# Design review: an antibody Fv against a Streptosporangiales acyl carrier protein

The surface this binder covers mixes charge and grease: acidic side chains on the target's helices sit beside leucine, proline and valine, with a few arginines and asparagines among them. The target is an acyl carrier protein from Streptosporangiales, possibly one domain of a longer chain. Proteins of this family carry growing acyl chains during fatty acid or polyketide synthesis. The binder is an antibody Fv, a paired VH and VL.

Target sequence: MAEPRLTYEELAEIVARCTGVTVEPAALEPPTVRFEELDVDSLGVLSIVAELERRHRLVLGPDAEDTTTPRELLNLVNDLAANGE

Starting Fv, VH then VL: VH: EVQLQESGPSLVKPSQTLSLTCSVTGDSITRLYWSWIRKFPGNKLEYMGYISARGDTYYHPSLKSRISITRDTSKNQYYLQLNSVTTEDTATYYCASRPGNVWGAGTTVTVSS VL: DIVLTQSPATLSVTPGDSVSLSCRASQSISENLHWYQQKSHESPRLLIKYAVSSLSGIPSRFSGSGSGTDFTLSINSVETEDFGMYFCQQVETNSRTFGGGTKLEIK

In silico complex, binder last:
């Protein structure tokens, strides 16, 4: 079954679920907006990555954990997801 | 800190198999995707393929029948085999993480009789 | 098969100049483009991923822009350590093709 690619809407939901930070999906799109500016620390990023791995059945590893912006993370997830199709 | 180091012969004869090892330190190879890339004389780069965190492989179509990428998780190493080499396979070979953010130092392999 | 054309092939500049390096794809690759720097006798270094995302530790004078087929790496106020080769790489397909490179050299 083809799984949908990660959207900013889904990423915003995961951010809220994993960290308690509520953000609009559009607030995640700018390439310059960093997780730290959204009050998401490195532990929050780890939680988001773990949830993405579970939902999308991926192994994202340290590369995802070291991302600094939500846009970077979204693009990495979609890059790796396309690999398995 | 993840580090990669290539090892293997620097000279291989035509028609032989080129075999290279990438030794990975600082993390388990089961947590990342691992690539082989080569740079030809003249500064041309070619993406050869990868092995995924789960052990699945992708090979560039131009190499498909000659290339094999494998791993040994107990040694934290992954390997390149390139069969039936010709002088056109002379290049510097790099191992790298698939996103491209960590690279080995590279090893130059010359194919010559 | 996706072809990346980098221009110019060589760019000669004085430290302090601001420059732009071009990478053009033969078909749309959305934002799926990476930029690398490679200095003499070193391994490639990833500068920009997914067209616009700088890696941690990359100087702010480097920035990426573009989408679709036309991509630019900008270097504001080139420093002496910036001289070397620059490569773009498409990551839209698993072939992950590289461009031919631009050499940035001192005038």
């Amino acid at each position: 079954m083809a799984e949908p690619r990660l959207t900013y809407e889904e990423l915003a939901e995961i951010v809220a679920r994993c960290t308690g930070v509520t953000v609009e999906p559009a607030a995640l799109e700018p390439p310059t907006v960093r997780f730290e500016e959204l009050d998401v620390d490195s532990l929050g990023v780890l939680s988001i990555v773990a949830e993405l791995e579970r939902r999308h059945r991926l192994v994202l590893g340290p590369d995802a954990e070291d991302t600094t912006t939500p846009r970077e993370l979204l693009n990495l997830v979609n890059d790796l997801a396309a690999n398995g199709e | 800190e993840v580090q990669l180091q290539e090892s293997g012969p620097s000279l291989v004869k035509p028609s032989q198999t080129l075999s290279l090892t990438c030794s990975v330190t600082g993390d388990s190879i089961t947590r990342l995707y691992w690539s082989w890339i080569r740079k030809f004389p003249g500064n041309k780069l070619e993406y050869m393929g990868y092995i995924s965190a789960r052990g699945d492989t992708y090979y560039h179509p131009s190499l498909k029948s000659r290339i094999s990428i494998t791993r040994d998780t107990s040694k934290n190493q992954y390997y390149l085999q390139l069969n039936s080499v010709t002088t056109e396979d002379t290049a510097t070979y790099y191992c790298a993480s698939r996103p491209g953010n960590v690279w080995g130092a590279g090893t130059t392999v010359t194919v010559s009789s | 098969d996706i072809v990346l054309t980098q221009s110019p092939a060589t760019l000669s500049v004085t430290p302090g100049d601001s420059v732009s390096l071009s990478c053009r794809a033969s078909q749309s690759i959305s934002e799926n483009l990476h930029w690398y720097q490679q200095k003499s006798h070193e391994s490639p270094r990833l500068l920009i991923k997914y067209a616009v995302s700088s890696l941690s530790g990359i100087p702010s004078r480097f920035s990426g822009s573009g989408s679709g087929t036309d991509f630019t790496l900008s270097i504001n106020s080139v420093e002496t350590e910036d001289f070397g080769m620059y490569f773009c790489q498409q990551v839209e397909t698993n072939s992950r093709t590289f461009g031919g490179g631009t050499k940035l050299e001192i005038k």

Binder residues carry the prefix H: or L:, and residues without a prefix belong to the target. Numbering is sequential along each chain, not an antibody scheme. Every structure and binding verdict here is computed; nothing has been measured.

In the starting model, the heavy chain sets H:R31 against E65, H:L32 against P62, H:Y33 against L80, H:A53 against V59, and H:P99 and H:N101 against D63. H:R98 and L:R96 both form salt bridges with D79. On the light chain, L:E31 pairs with R71 and L:K49 with E72, L:V52 rests on P31 and R71, and L:Y50 covers N75, L76 and D79 while hydrogen-bonding to D79. This design is the first lead.

1. Mutation: L:V52P, in CDR-L2. Predicted binding: weakened relative to the current lead. Valine rests on P31 and R71, but the model finds no reliable placement for the proline version. Proline restricts the backbone, which may disturb this loop. The lead keeps L:V52.

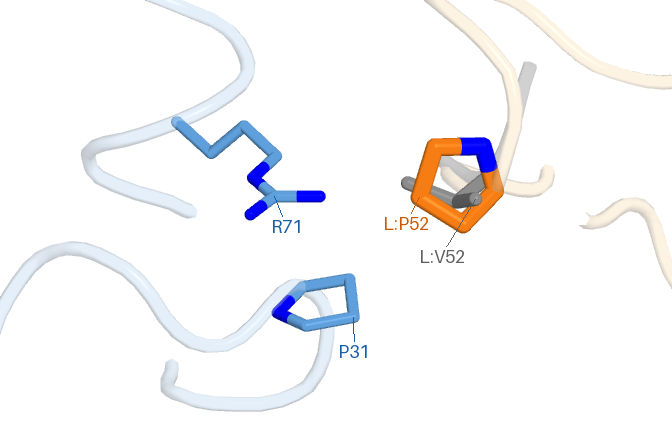
Close-up of L:V52P with target residues P31 and R71; old side chain gray, new one orange, target blue. Dashes in these pictures mark polar contacts in a single prediction; some don't hold up in repeat predictions, and the text doesn't count them.

2. When L:V91N is introduced in CDR-L3, the complex with the target is predicted to be weaker. Valine only grazes D79, and the asparagine design gives no dependable pose to compare. Swapping a hydrophobic side chain for a polar one may be unwelcome here, though so slight a contact explains little. L:V91 stays.

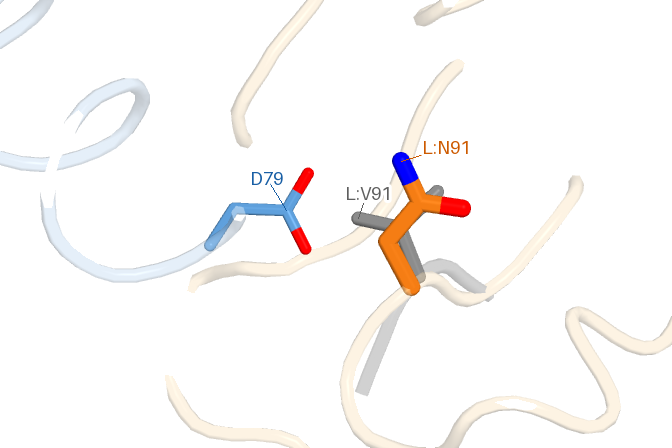
Close-up of L:V91N with target residue D79.

3. L:Y50I, in CDR-L2, is expected to weaken binding. Tyrosine lies over N75, L76 and D79 and hydrogen-bonds to D79. Isoleucine is hydrophobic but has neither the ring nor the hydroxyl, a likely reason for the loss, and its pose is not trustworthy. The lead is unchanged.

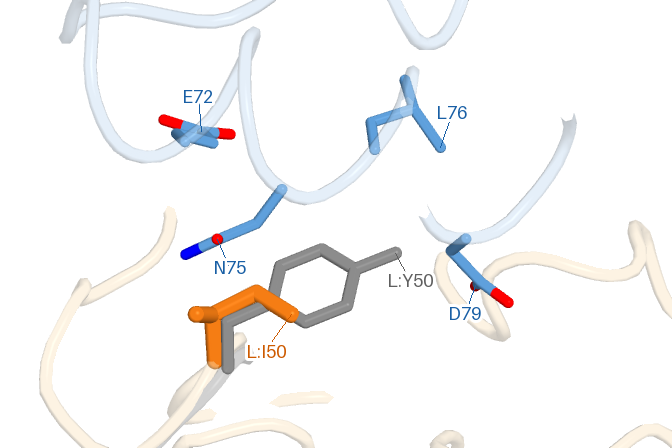
L:Y50I laid onto the earlier design's pose, with target residues E72, N75, L76 and D79.

4. The way I see it, L:Y50V is a predicted loss for binding. The same tyrosine contacts with N75, L76 and D79 are at stake, and valine is smaller still, with no group to hydrogen-bond to D79. Again the model does not commit to a pose. L:Y50 remains.

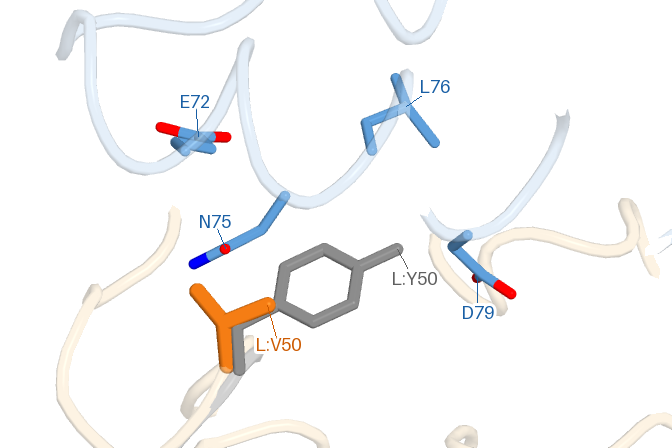
L:Y50V laid onto the earlier design's pose, with target residues E72, N75, L76 and D79.

5. Mutation: H:Y33W, in CDR-H1. Predicted binding: improved relative to the current lead. Tyrosine packs against L80. Tryptophan keeps that contact and adds a hydrogen bond from its side chain to the backbone of V59. The larger aromatic surface and the extra bond plausibly account for the gain. H:W33 is carried forward.

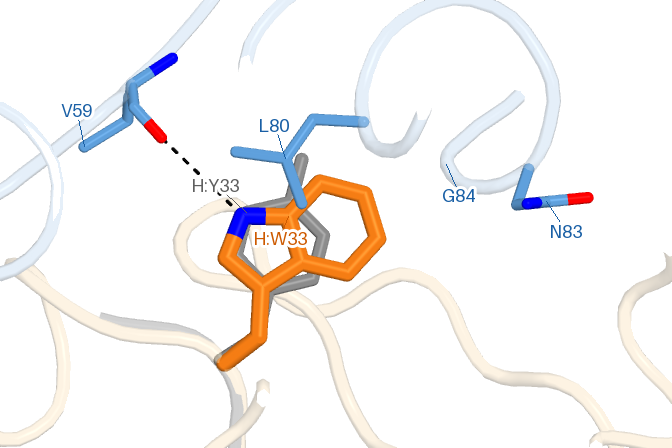
Close-up of H:Y33W with target residues V59, L80, N83 and G84.

6. When H:D27Y is introduced in CDR-H1, the complex with the target is predicted to be far weaker. Aspartate sits at the rim, only brushing P62, and the tyrosine design yields no pose worth reading. The lost contact is too small to explain so large a drop, so the cause stays open. H:D27 is kept.

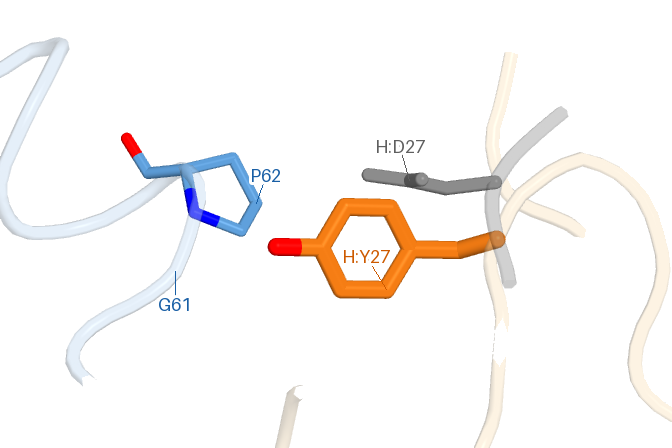
Close-up of H:D27Y with target residues G61 and P62.

7. H:P99V, in CDR-H3, is expected to improve binding. Proline packs against D63, and valine does the same, while neighboring H:L32 now reaches D63 too. Both side chains are small and hydrophobic, and the contacts change too little to give a firm reason. H:V99 joins H:W33 in the lead.

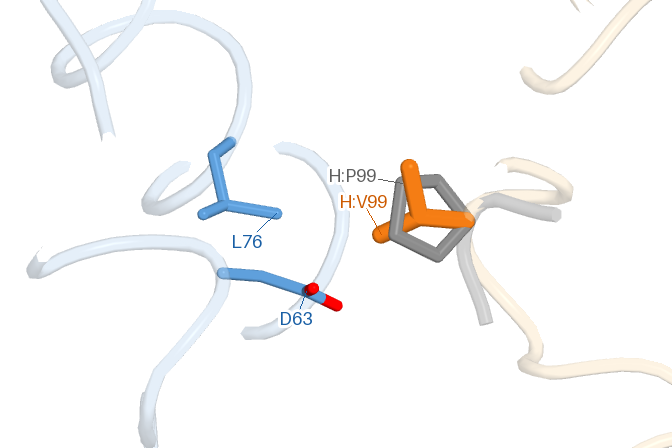
Close-up of H:P99V with target residues D63 and L76.

8. The way I see it, L:E92R is a predicted non-event for binding. Glutamate in CDR-L3 lies loosely near R5 and N83; arginine, with its charge reversed, lies just as loosely near M1, A2 and A82. Elsewhere H:R98 gains packing on L80, while H:L32 and H:V99 lose theirs on D63. These shifts may offset one another. The lead keeps L:E92.

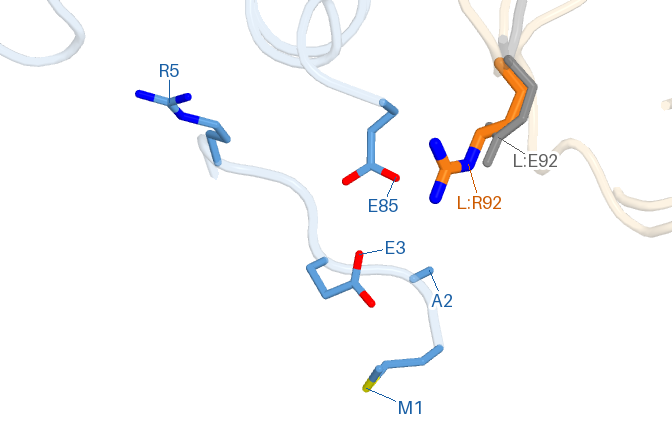
Close-up of L:E92R with target residues M1, A2, E3, R5 and E85.

9. Mutation: H:R98S, in CDR-H3. Predicted binding: much weakened relative to the current lead. Arginine forms a salt bridge with D79. Serine is short and uncharged, so it can neither keep that pairing nor fill the same space, which probably contributes to the loss. The model offers no settled pose. H:R98 stays.

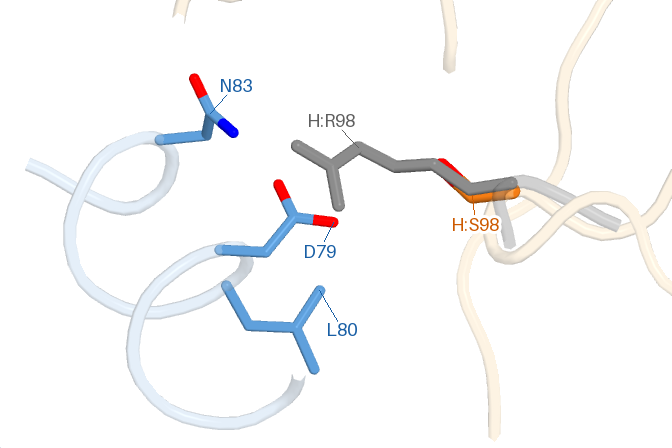
H:R98S laid onto the earlier design's pose, with target residues D79, L80 and N83.

10. When H:W34L is introduced in CDR-H1, the complex with the target is predicted to be far tighter. Neither tryptophan nor leucine holds a steady contact with the target, so any effect must be indirect. H:R98 now also packs on L80, and H:L32 lets go of D63. Those small changes do not explain a gain of this size. H:L34 is carried forward with H:W33 and H:V99.

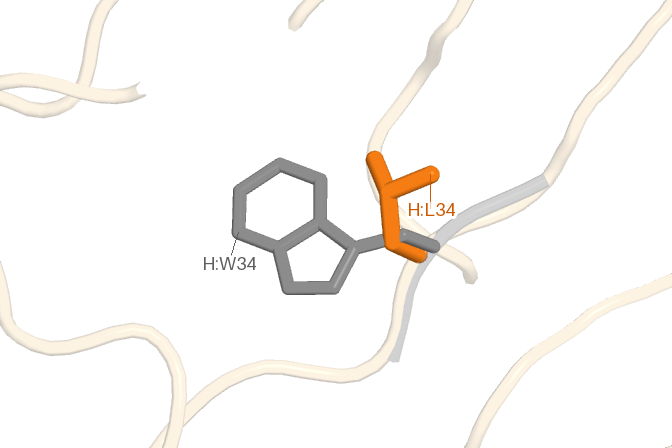
Close-up of H:W34L, where no target residue is near enough to be drawn.

11. L:T93S, in CDR-L3, is expected to leave binding about as it is. Threonine makes only a passing contact with N83, and serine, which keeps the hydroxyl but drops a methyl group, does likewise. So small a change at so light a contact fits a flat result. L:T93 stays in the lead.

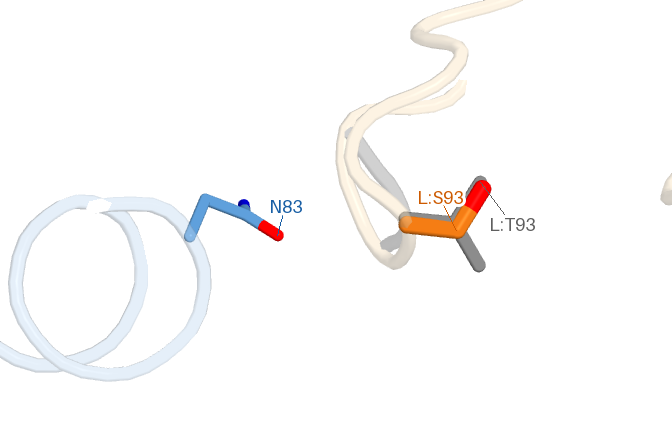
Close-up of L:T93S with target residue N83.

12. The way I see it, L:Y50S is a large predicted loss for binding. Tyrosine still covers N75, L76 and D79 and bonds to D79. Serine retains a hydroxyl but almost none of the surface, which suggests that a hydroxyl alone is not enough. No firm pose emerges. L:Y50 remains.

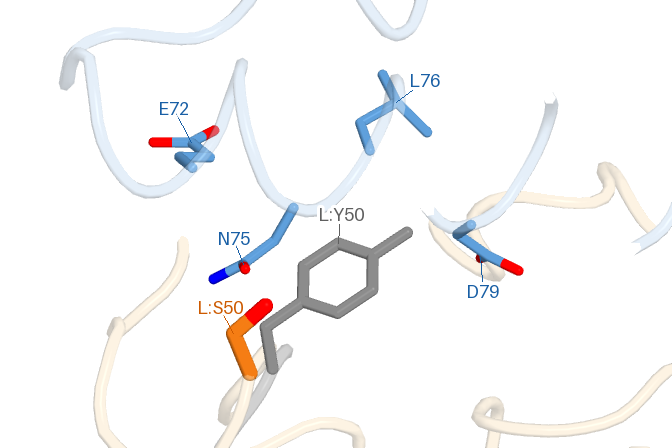
L:Y50S laid onto the earlier design's pose, with target residues E72, N75, L76 and D79.

13. Mutation: L:E92R, now on the lead with H:L34. Predicted binding: about unchanged relative to the current lead. Glutamate barely meets N83, whereas arginine's side chain hydrogen-bonds to the backbone of A2. In exchange, the backbone hydrogen bond from L:V91 to N83 disappears, and one may cancel the other. The lead keeps L:E92.

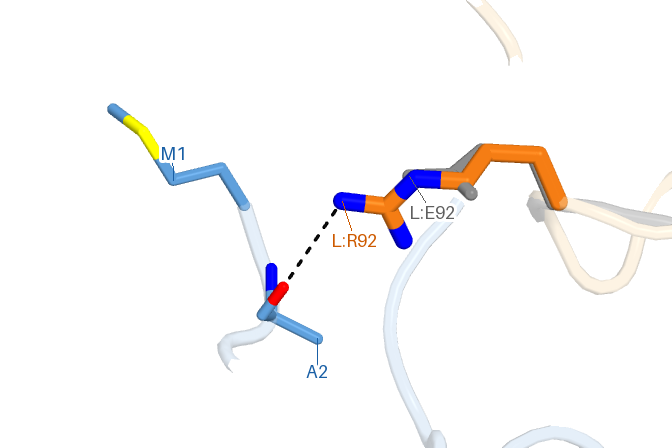
Close-up of L:E92R with target residues M1 and A2.

14. When H:W33F is introduced in CDR-H1, the complex with the target is predicted to be weaker. Tryptophan packs on L80, G84 and E85 and hydrogen-bonds to the backbone of V59. Phenylalanine, smaller and unable to form that bond, only skims L80, N83 and E85. H:R31 also loses its packing on P62, and H:N101 its bond to D63. H:W33 stays.

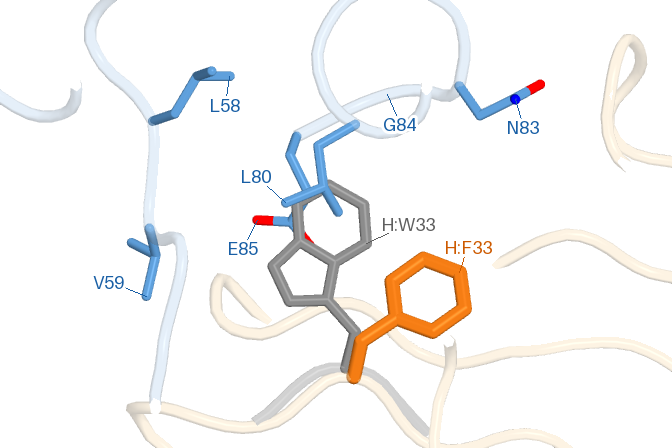
Close-up of H:W33F with target residues L58, V59, L80, N83, G84 and E85.

15. H:R98I, in CDR-H3, is expected to improve binding. Arginine pairs with D79 and packs on L80. Isoleucine gives up the charge but keeps the packing, a natural match of hydrophobic side chains. The hydrogen bond from H:N101 to D63 also goes, evidently at no net cost in the prediction. H:I98 enters the lead beside H:W33, H:L34 and H:V99.

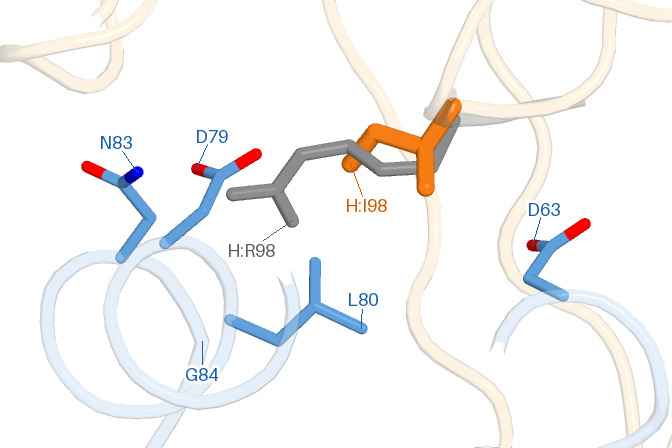
Close-up of H:R98I with target residues D63, D79, L80, N83 and G84.

16. The way I see it, H:R31A is a large predicted loss for binding. Arginine in CDR-H1 packs on G61 and P62 and forms a salt bridge with E65. Alanine has no charge to offer E65 and merely touches V59, G61 and P62. H:R54 also loses its packing on V59. The missing charge pair is the likeliest reason. H:R31 is kept.

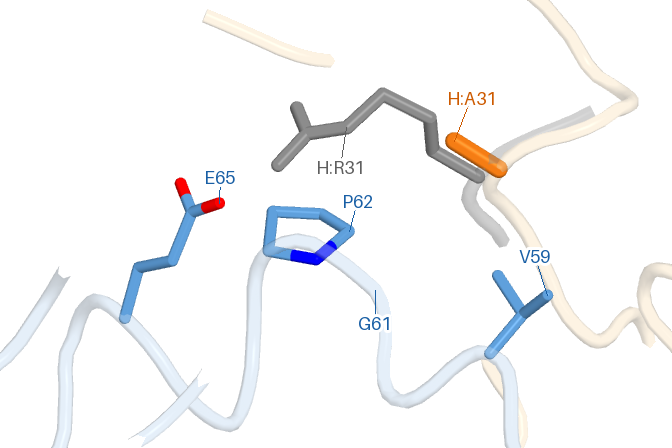
Close-up of H:R31A with target residues V59, G61, P62 and E65.

17. Mutation: L:Y50L, in CDR-L2. Predicted binding: much weakened relative to the current lead. Of tyrosine's contacts with N75, L76 and D79, leucine keeps only N75, and it cannot hydrogen-bond to D79. Nearby, L:K49 loses its salt bridge with E72, L:V52 its packing on R71, and H:R54 its packing on V59. L:Y50 stays.

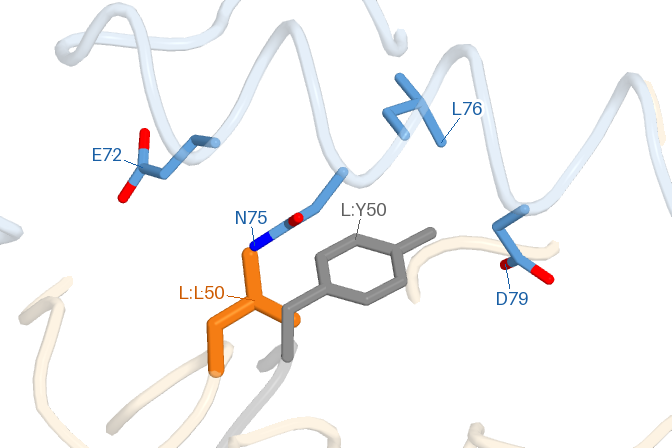
Close-up of L:Y50L with target residues E72, N75, L76 and D79.

18. When L:Y50K is introduced, the complex with the target is predicted to be far weaker. Lysine brings a positive charge close to D79 and E72, yet it lacks the aromatic ring that covers N75 and L76. Charge alone evidently does not make up for the tyrosine in the prediction, and no clear pose results. L:Y50 remains in the lead.

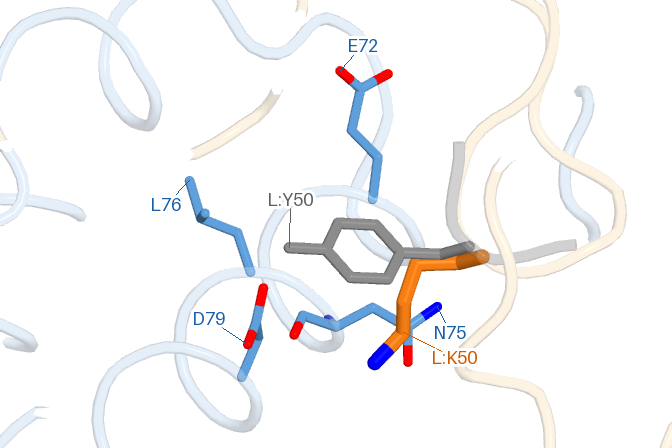
L:Y50K laid onto the earlier design's pose, with target residues E72, N75, L76 and D79.

The overall best design carries H:Y33W + W34L + R98I + P99V, and its predicted binding is far better than the starting Fv's.

Final Fv, VH then VL: VH: EVQLQESGPSLVKPSQTLSLTCSVTGDSITRLWLSWIRKFPGNKLEYMGYISARGDTYYHPSLKSRISITRDTSKNQYYLQLNSVTTEDTATYYCASIVGNVWGAGTTVTVSS VL: DIVLTQSPATLSVTPGDSVSLSCRASQSISENLHWYQQKSHESPRLLIKYAVSSLSGIPSRFSGSGSGTDFTLSINSVETEDFGMYFCQQVETNSRTFGGGTKLEIK

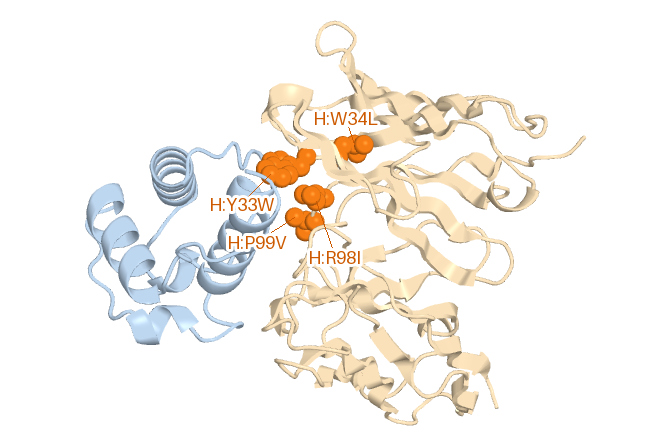
The whole final complex, target pale blue and binder pale orange, with the changed side chains as orange spheres.

The predictions favor a binder that meets this target with a few well-placed aromatic, hydrophobic and charged side chains. L:50 is the most consistent position: isoleucine, valine, serine, leucine and lysine all fall short of tyrosine over N75, L76 and D79. Ring and hydroxyl probably work together, though no variant separates them. H:33 wants a large aromatic, and tryptophan, bonded to V59 and packed on L80, is favored over both tyrosine and phenylalanine. H:31 wants arginine facing E65.

At H:98, isoleucine against L80 is favored over arginine, while serine is to be avoided; the two were tried in different leads, so the comparison is not exact. The D79 salt bridge from this position seems dispensable, perhaps because L:R96 still pairs with D79. Valine at H:99 is favored over proline beside D63, and leucine at H:34 over tryptophan, for reasons the contacts do not show.

Proline at L:52, asparagine at L:91 and tyrosine at H:27 are best avoided. L:92 and L:93 tolerate the changes tried, so they offer little leverage so far. The pairings of L:K49 with E72 and L:E31 with R71 persist in the final model, but neither binder residue has been varied, so keeping them is a sensible default rather than a tested lesson.